The target is a bacterial protein annotated as bacteriocin-protection, YdeI or OmpD-associated, and the sequence used here may be just one domain of it. Its site spans several strands and their neighboring loops, along with helical segments, and mixes exposed hydrophobic side chains with many lysines and arginines.

Target sequence: MTTGKIQRFSARIQQGDGGGAFVEVPFDVEQVFGGKRVKIKASIDGIAYRGSLIRMESECHLLLILKEIREKLGKQAGDEVAITVEPDLEPREVEVPPDLQALLEKHPDADEFFQQLAYTYRKEYARWITEAKRDATRQQRLLKAIEMLQQRKKLS

The starting design was a helical minibinder of 68 residues: SVEEDMARVAREIEEIAREFERRLALQLLRALLHQPADTRREREEILELMMEVLDYFRGEAEAARRAR

All structures and binding effects described here were computed, and none was measured. Each variant was built on the best design so far, called the parent, and compared with it.

The first variant was E42L+R66E. Binder Glu42 only grazed target Arg37, and binder Arg66 had no steady partner. Predicted affinity was essentially unchanged, so the parent stayed. Leu42 also just grazed Arg37 and Glu66 found no partner, suggesting that both positions were peripheral.

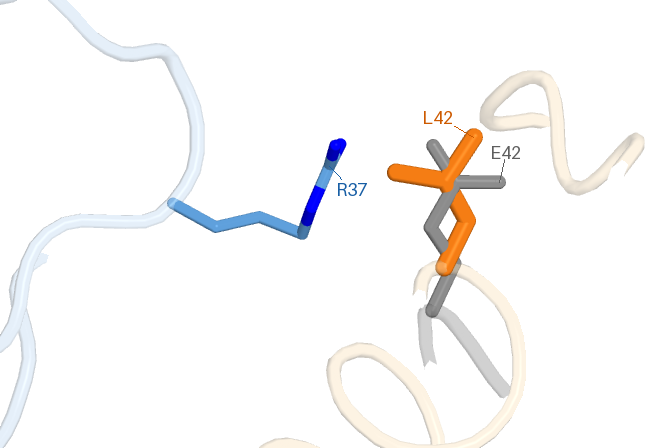
E42L beside target Arg37, with the old side chain in gray, the new one in orange and the target in blue. Each close-up shows one of several predicted models, with close polar atoms joined by dashes; the discussion ignores those that don't recur across predictions.

Q35V+E60N replaced binder Gln35, which hydrogen-bonded to target Arg37, and binder Glu60, which lay against target Gly20 and formed a salt bridge with Arg70. Predicted affinity decreased sharply. Val35 hardly reached Arg37, and Asn60 only brushed target Lys67. Shorter side chains had given up polar contacts with two separate arginines, a likely cause, though the blame could not be divided.

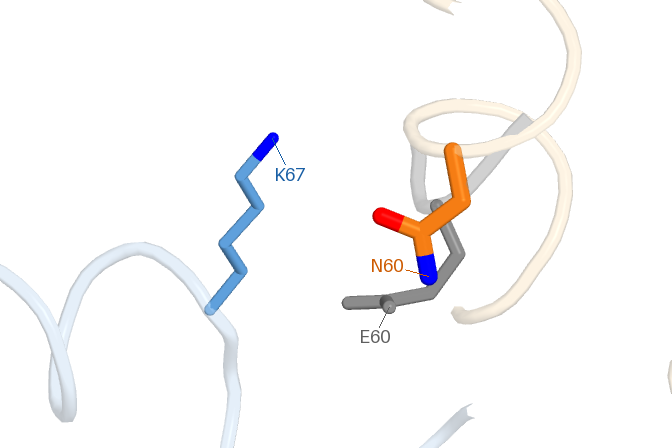
E60N near target Lys67, with the old binder laid onto the new pose.

Q35E+E52T+R58W changed Gln35 again, plus two residues in the binder's third helix. Glu52 packed on target Gly51 and Ser52, hydrogen-bonded to Tyr49 and Ser52, and paired with Arg92, while Arg58 sat near the like charge of target Arg127. The variant was a poorer predicted binder. Glu35 gained a salt bridge to target Arg37 and Trp58 rested on target Glu131, but Thr52 held no steady contact. Threonine may have been too short to reach the target's strand.

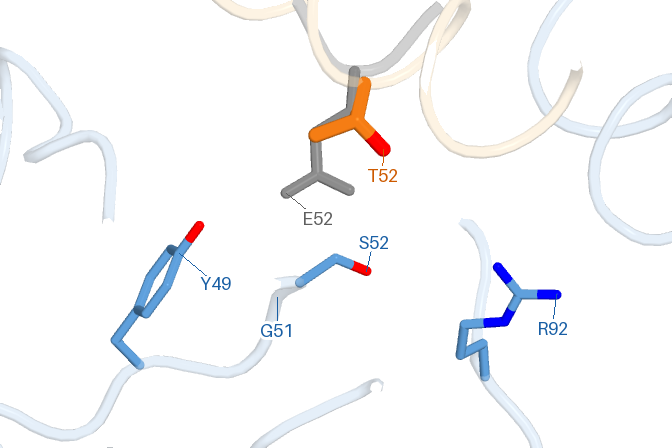
E52T with target Tyr49, Gly51, Ser52 and Arg92.

In V2A+E45P+L47I, binder Val2 and Leu47 had been at the fringe of target Tyr121, and binder Glu45 had formed a salt bridge with target Arg37. The modelled interaction got weaker. Ala2 lost touch, while Ile47 and Pro45 made only glancing contacts. Besides removing a charge pair, proline lacks a backbone NH and may have disturbed the third helix.

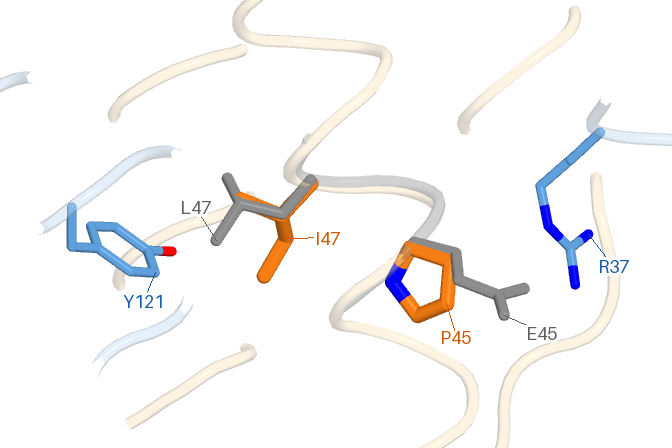
E45P and L47I with target Arg37 and Tyr121.

R22F+L24F+Q35L altered the binder's second helix and its flanking loops. Binder Arg22 touched target Gly19 and hydrogen-bonded to the Gly18 backbone, Leu24 packed on target Gly16 and Phe22, and Gln35 bonded to target Arg37. Predicted affinity increased, and this variant became the parent.

Binder Phe24 kept leucine's contacts, including a backbone hydrogen bond to target Asp17, and extended its packing to Asp17, Leu62 and Leu64. The binder's Phe22 lay on target Gly19. Leu35 packed along target Arg37 and Arg55, whose long aliphatic stems can support a hydrophobic partner, and the backbone of binder Pro36 gained a hydrogen bond to Arg37. Fuller nonpolar packing probably helped, although no change was tested alone.

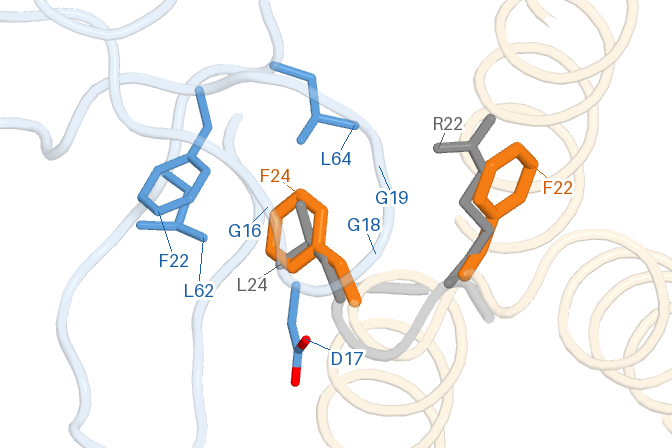
L24F and R22F with target Gly16 through Gly19, Phe22, Leu62 and Leu64.

Next came I46T+M51R. In the new parent, binder Ile46 scarcely touched target Arg37, and binder Met51 rested on target Thr120 and Glu124. This pair was expected to enhance affinity and was carried forward as the parent.

Thr46 hydrogen-bonded to Arg37. Arg51 hydrogen-bonded to Thr120, packed on target Tyr121 and Glu124, and formed a salt bridge with the latter. Arginine offers a long stem like methionine's, with a charged tip suited to this acidic spot. The new polar contacts may together have outweighed the salt bridges to Arg37 that binder Glu42 and Glu45 lost.

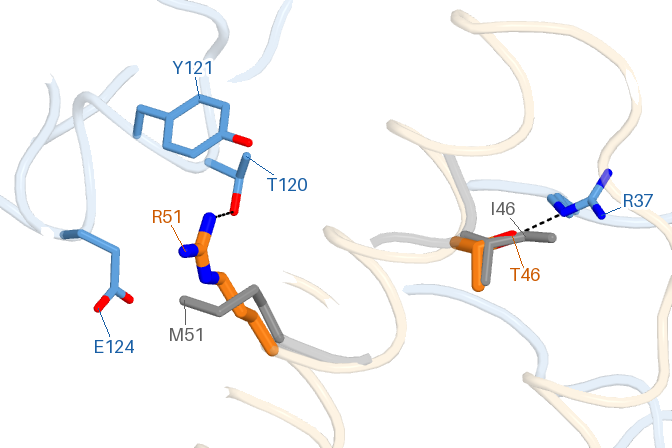
M51R and I46T with target Arg37, Thr120, Tyr121 and Glu124.

F22T+Q27N+L35Y replaced binder Phe22, which covered target Gly19; Gln27, which skimmed target Asp17 and Met56; and Leu35, which lay along target Lys36, Arg37 and Arg55. It was inferior by the score. Thr22 touched Gly19 and hydrogen-bonded to the target's Gly18 backbone, and Asn27 remained marginal. Tyr35 hydrogen-bonded to Arg55 and the Met56 backbone but left Lys36 and Arg37, while binder Leu28 came off target Ile54. The lost packing may have mattered more than the added hydrogen bonds.

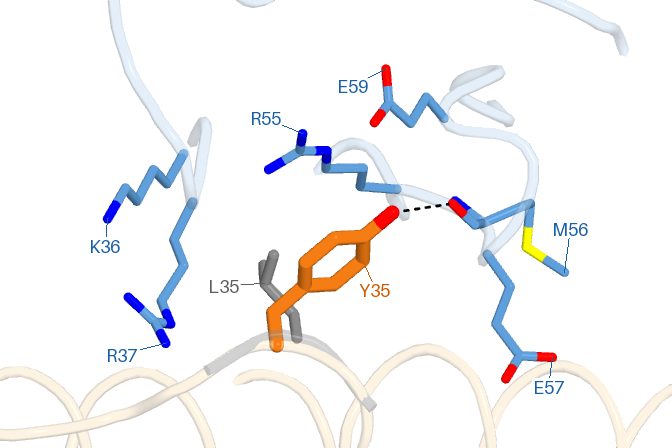
L35Y among target Lys36, Arg37, Arg55, Met56 and Glu57.

E48K+A63L reversed the charge of binder Glu48, which paired with target Lys39 and Arg92 and packed on Tyr119, and enlarged binder Ala63, which touched target Lys67. Predicted affinity stayed about level, and the parent was kept. Lys48 had no steady contact, and binder Asp5 let go of target Tyr121 and Lys154. Leu63 remained on Lys67, which gained a salt bridge from binder Glu62. Either that compensated, or the lost contacts were worth less than they looked.

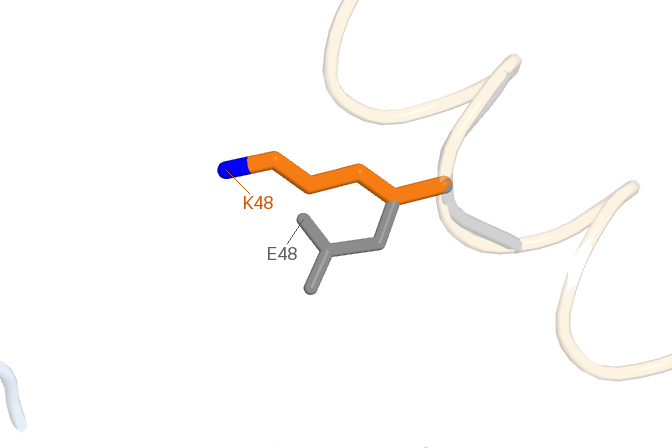
E48K with the old binder laid onto the new pose and no target residue close enough to draw.

In V2R+R30V+H34T, binder Val2 had brushed target Tyr121, while Arg30 and His34 had both packed on target Glu57, the arginine adding a salt bridge. The modelled interaction was about as strong as the parent's, and the changes were not kept. Arg2 found no partner and Val30 barely reached Glu57, but Thr34 hydrogen-bonded to it. That salt bridge seemed dispensable.

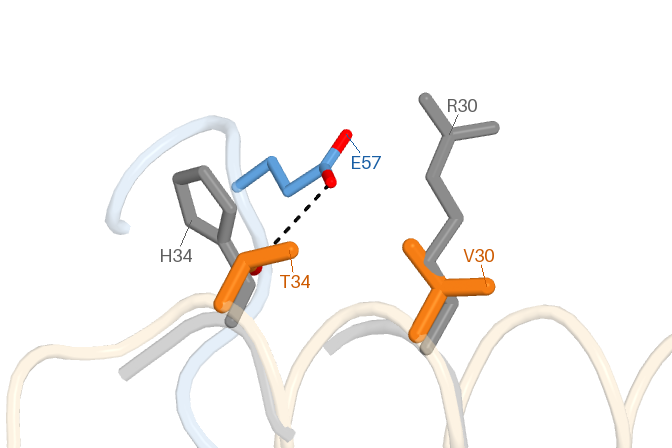
H34T and R30V beside target Glu57.

H34R+E60W+A63E changed binder His34 on target Glu57, binder Glu60 on target Gly20 and Arg70, and binder Ala63 on target Lys67. The combination was expected to reduce affinity. Arg34 formed a salt bridge with Glu57, Trp60 packed on target Gly19, Gly20 and Arg70, and Glu63 took over the charge pairing with Arg70. Farther along the helix, binder Arg51, Glu52 and Asp55 all shed contacts. Both replacements of Glu60 had now accompanied a predicted loss, hinting that an acid suited this exact position.

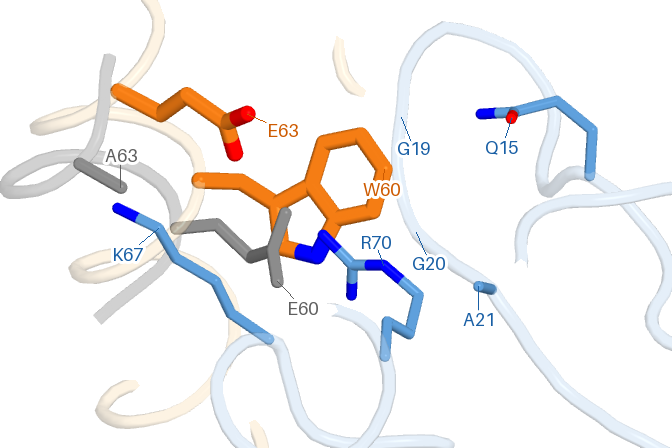
E60W and A63E with target Gly19, Gly20, Lys67 and Arg70.

F22Y+R30N added a hydroxyl to the binder ring lying on target Gly19 and replaced the arginine paired with target Glu57. The result was an equally good predicted binder, near enough that the parent stayed. Tyr22 covered target Gly18 as well as Gly19, and Asn30 hydrogen-bonded to Glu57. Glycines leave the backbone exposed, and either flat ring apparently could lie against it.

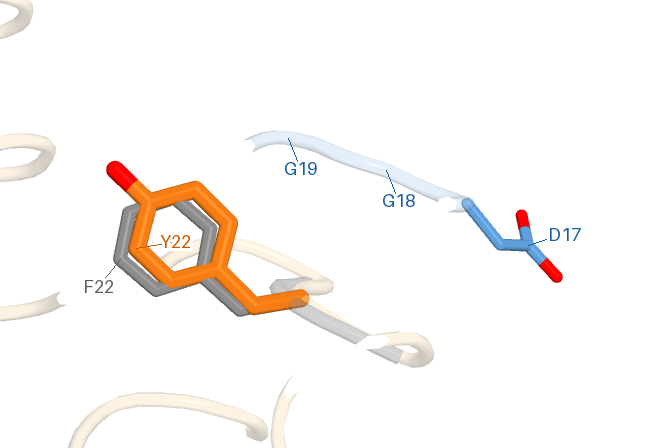
F22Y over target Asp17, Gly18 and Gly19.

In R23A+E48Y, binder Arg23 had held target Asp17 through packing, a salt bridge and a backbone-to-backbone hydrogen bond. Binder Glu48 had engaged target Lys39, Arg92 and Tyr119. Predicted affinity hardly moved, so neither change was retained. Ala23 preserved the packing and the backbone bond, which needs no particular side chain. Tyr48 packed on Lys39, Tyr119 and target Thr120 and hydrogen-bonded to Arg92, again suggesting that position 48 did not require an acid.

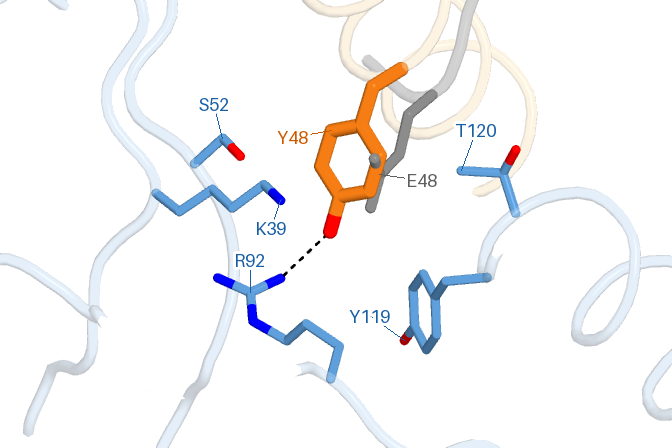
E48Y with target Lys39, Ser52, Arg92, Tyr119 and Thr120.

Q27E+L49I changed binder Gln27, on the margin of target Asp17 and Met56, and binder Leu49, which packed on target Arg37. The variant was comparable by the score and did not replace the parent. Glu27 put a like charge near Asp17, while Ile49 kept Arg37 and added target Ser52. The effects may have been small or may have cancelled.

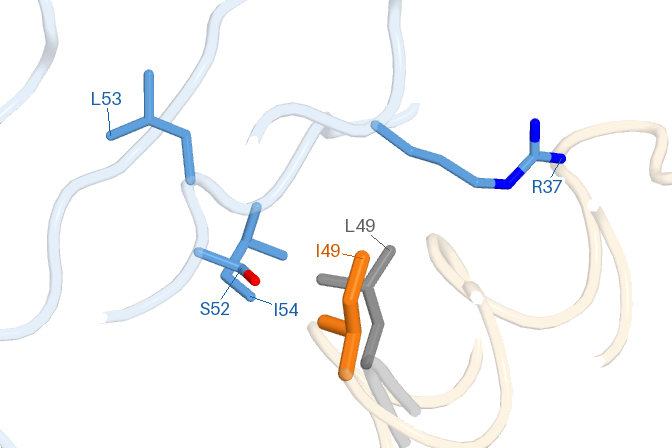
L49I with target Arg37, Ser52, Leu53 and Ile54.

L32F+D55S replaced binder Leu32, which sat on target Ile54, and binder Asp55, which formed salt bridges with target Lys123 and Arg127. Predicted affinity decreased. Phe32 still sat on Ile54, but Ser55 made no steady contact, and binder Glu52 lost its pairing with target Arg92. Leaving the basic helix face without an acid was a plausible cause, though the bulkier Phe32 may have contributed.

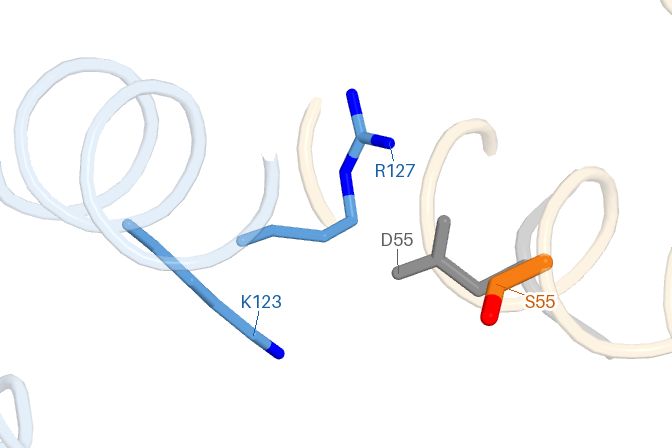
D55S opposite target Lys123 and Arg127.

In L35I+F57W, binder Leu35 had packed on target Lys36, Arg37 and Arg55, and binder Phe57 had just reached target Gly19 and Gly20. The modelled interaction weakened. Ile35 kept the same partners and Trp57 packed on both glycines, although binder Leu49 slipped off Arg37. With other contacts gained nearby, the contacts offered no clear explanation.

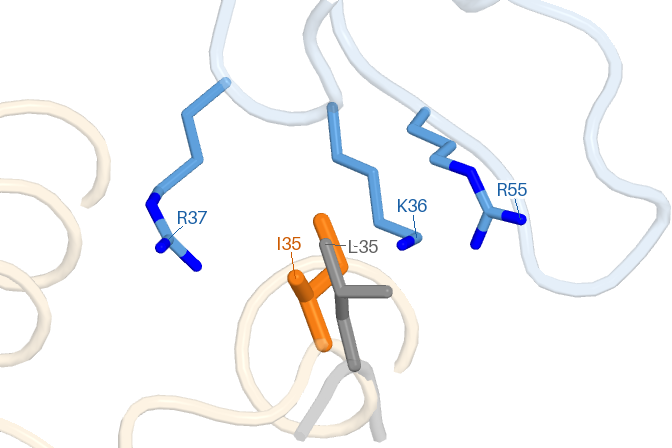
L35I with target Lys36, Arg37 and Arg55.

Q27R+R51K+E52L changed the marginal binder Gln27, along with Arg51, which engaged target Thr120, Tyr121 and Glu124, and Glu52, which engaged target Gly51, Ser52 and Arg92. Predicted affinity was little altered, and the parent stood. Arg27 packed on target Met56, and Lys51 kept the Thr120 hydrogen bond and Glu124 salt bridge. Leu52 lost glutamate's polar bonds but, unlike the earlier threonine, still packed on Gly51 and Ser52. Reach may therefore have mattered more than charge there.

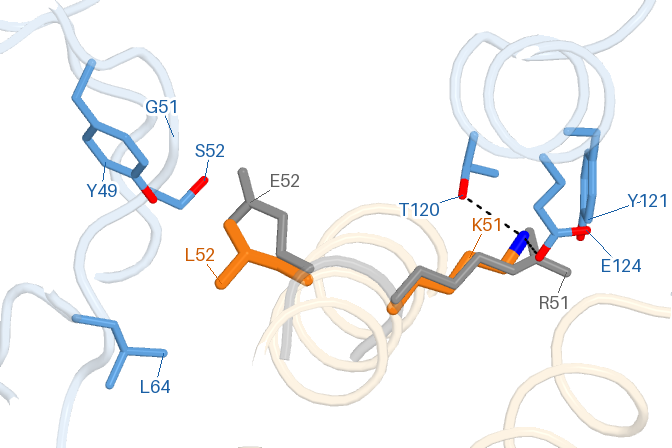
E52L and R51K with target Gly51, Ser52, Thr120, Tyr121 and Glu124.

The best design overall carried R22F+L24F+Q35L+I46T+M51R. It was a far better predicted binder than the start, with a confidently modelled interface.

Final sequence: SVEEDMARVAREIEEIAREFEFRFALQLLRALLHLPADTRREREETLELMREVLDYFRGEAEAARRAR

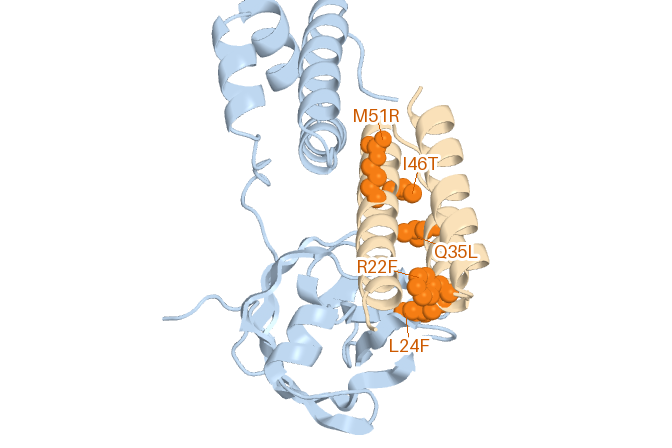
The final complex, with the target in pale blue, the binder in pale orange and the side chains that differ from the start as orange spheres.

For this target, the predictions favored a hydrophobic center: binder Phe24 against target Phe22, Leu62 and Leu64, with binder Leu28, Ala31 and Leu32 over the Ile54 and Met56 patch. Binder Tyr56 packed on target Leu64 through Leu66 and hydrogen-bonded to the backbone and Arg70, though it was never varied. Around that center, they favored an aromatic ring at binder position 22 over target Gly19, leucine at 35 along the basic Lys36, Arg37 and Arg55, and a small hydrogen-bonding residue at 46 beside Arg37.

Along the third helix, they favored a long positive side chain at binder position 51 for target Glu124, acids at 55 and 60 for target Arg127 and Arg70, and enough length at 52 to reach target Gly51 and Ser52. Binder positions 23, 30 and 48 tolerated losing their salt bridges. The changes to avoid, with the caution that each came alongside others, were removing the acids at 55 or 60, shortening 52, replacing Leu35 with isoleucine or tyrosine, and putting proline in the third helix.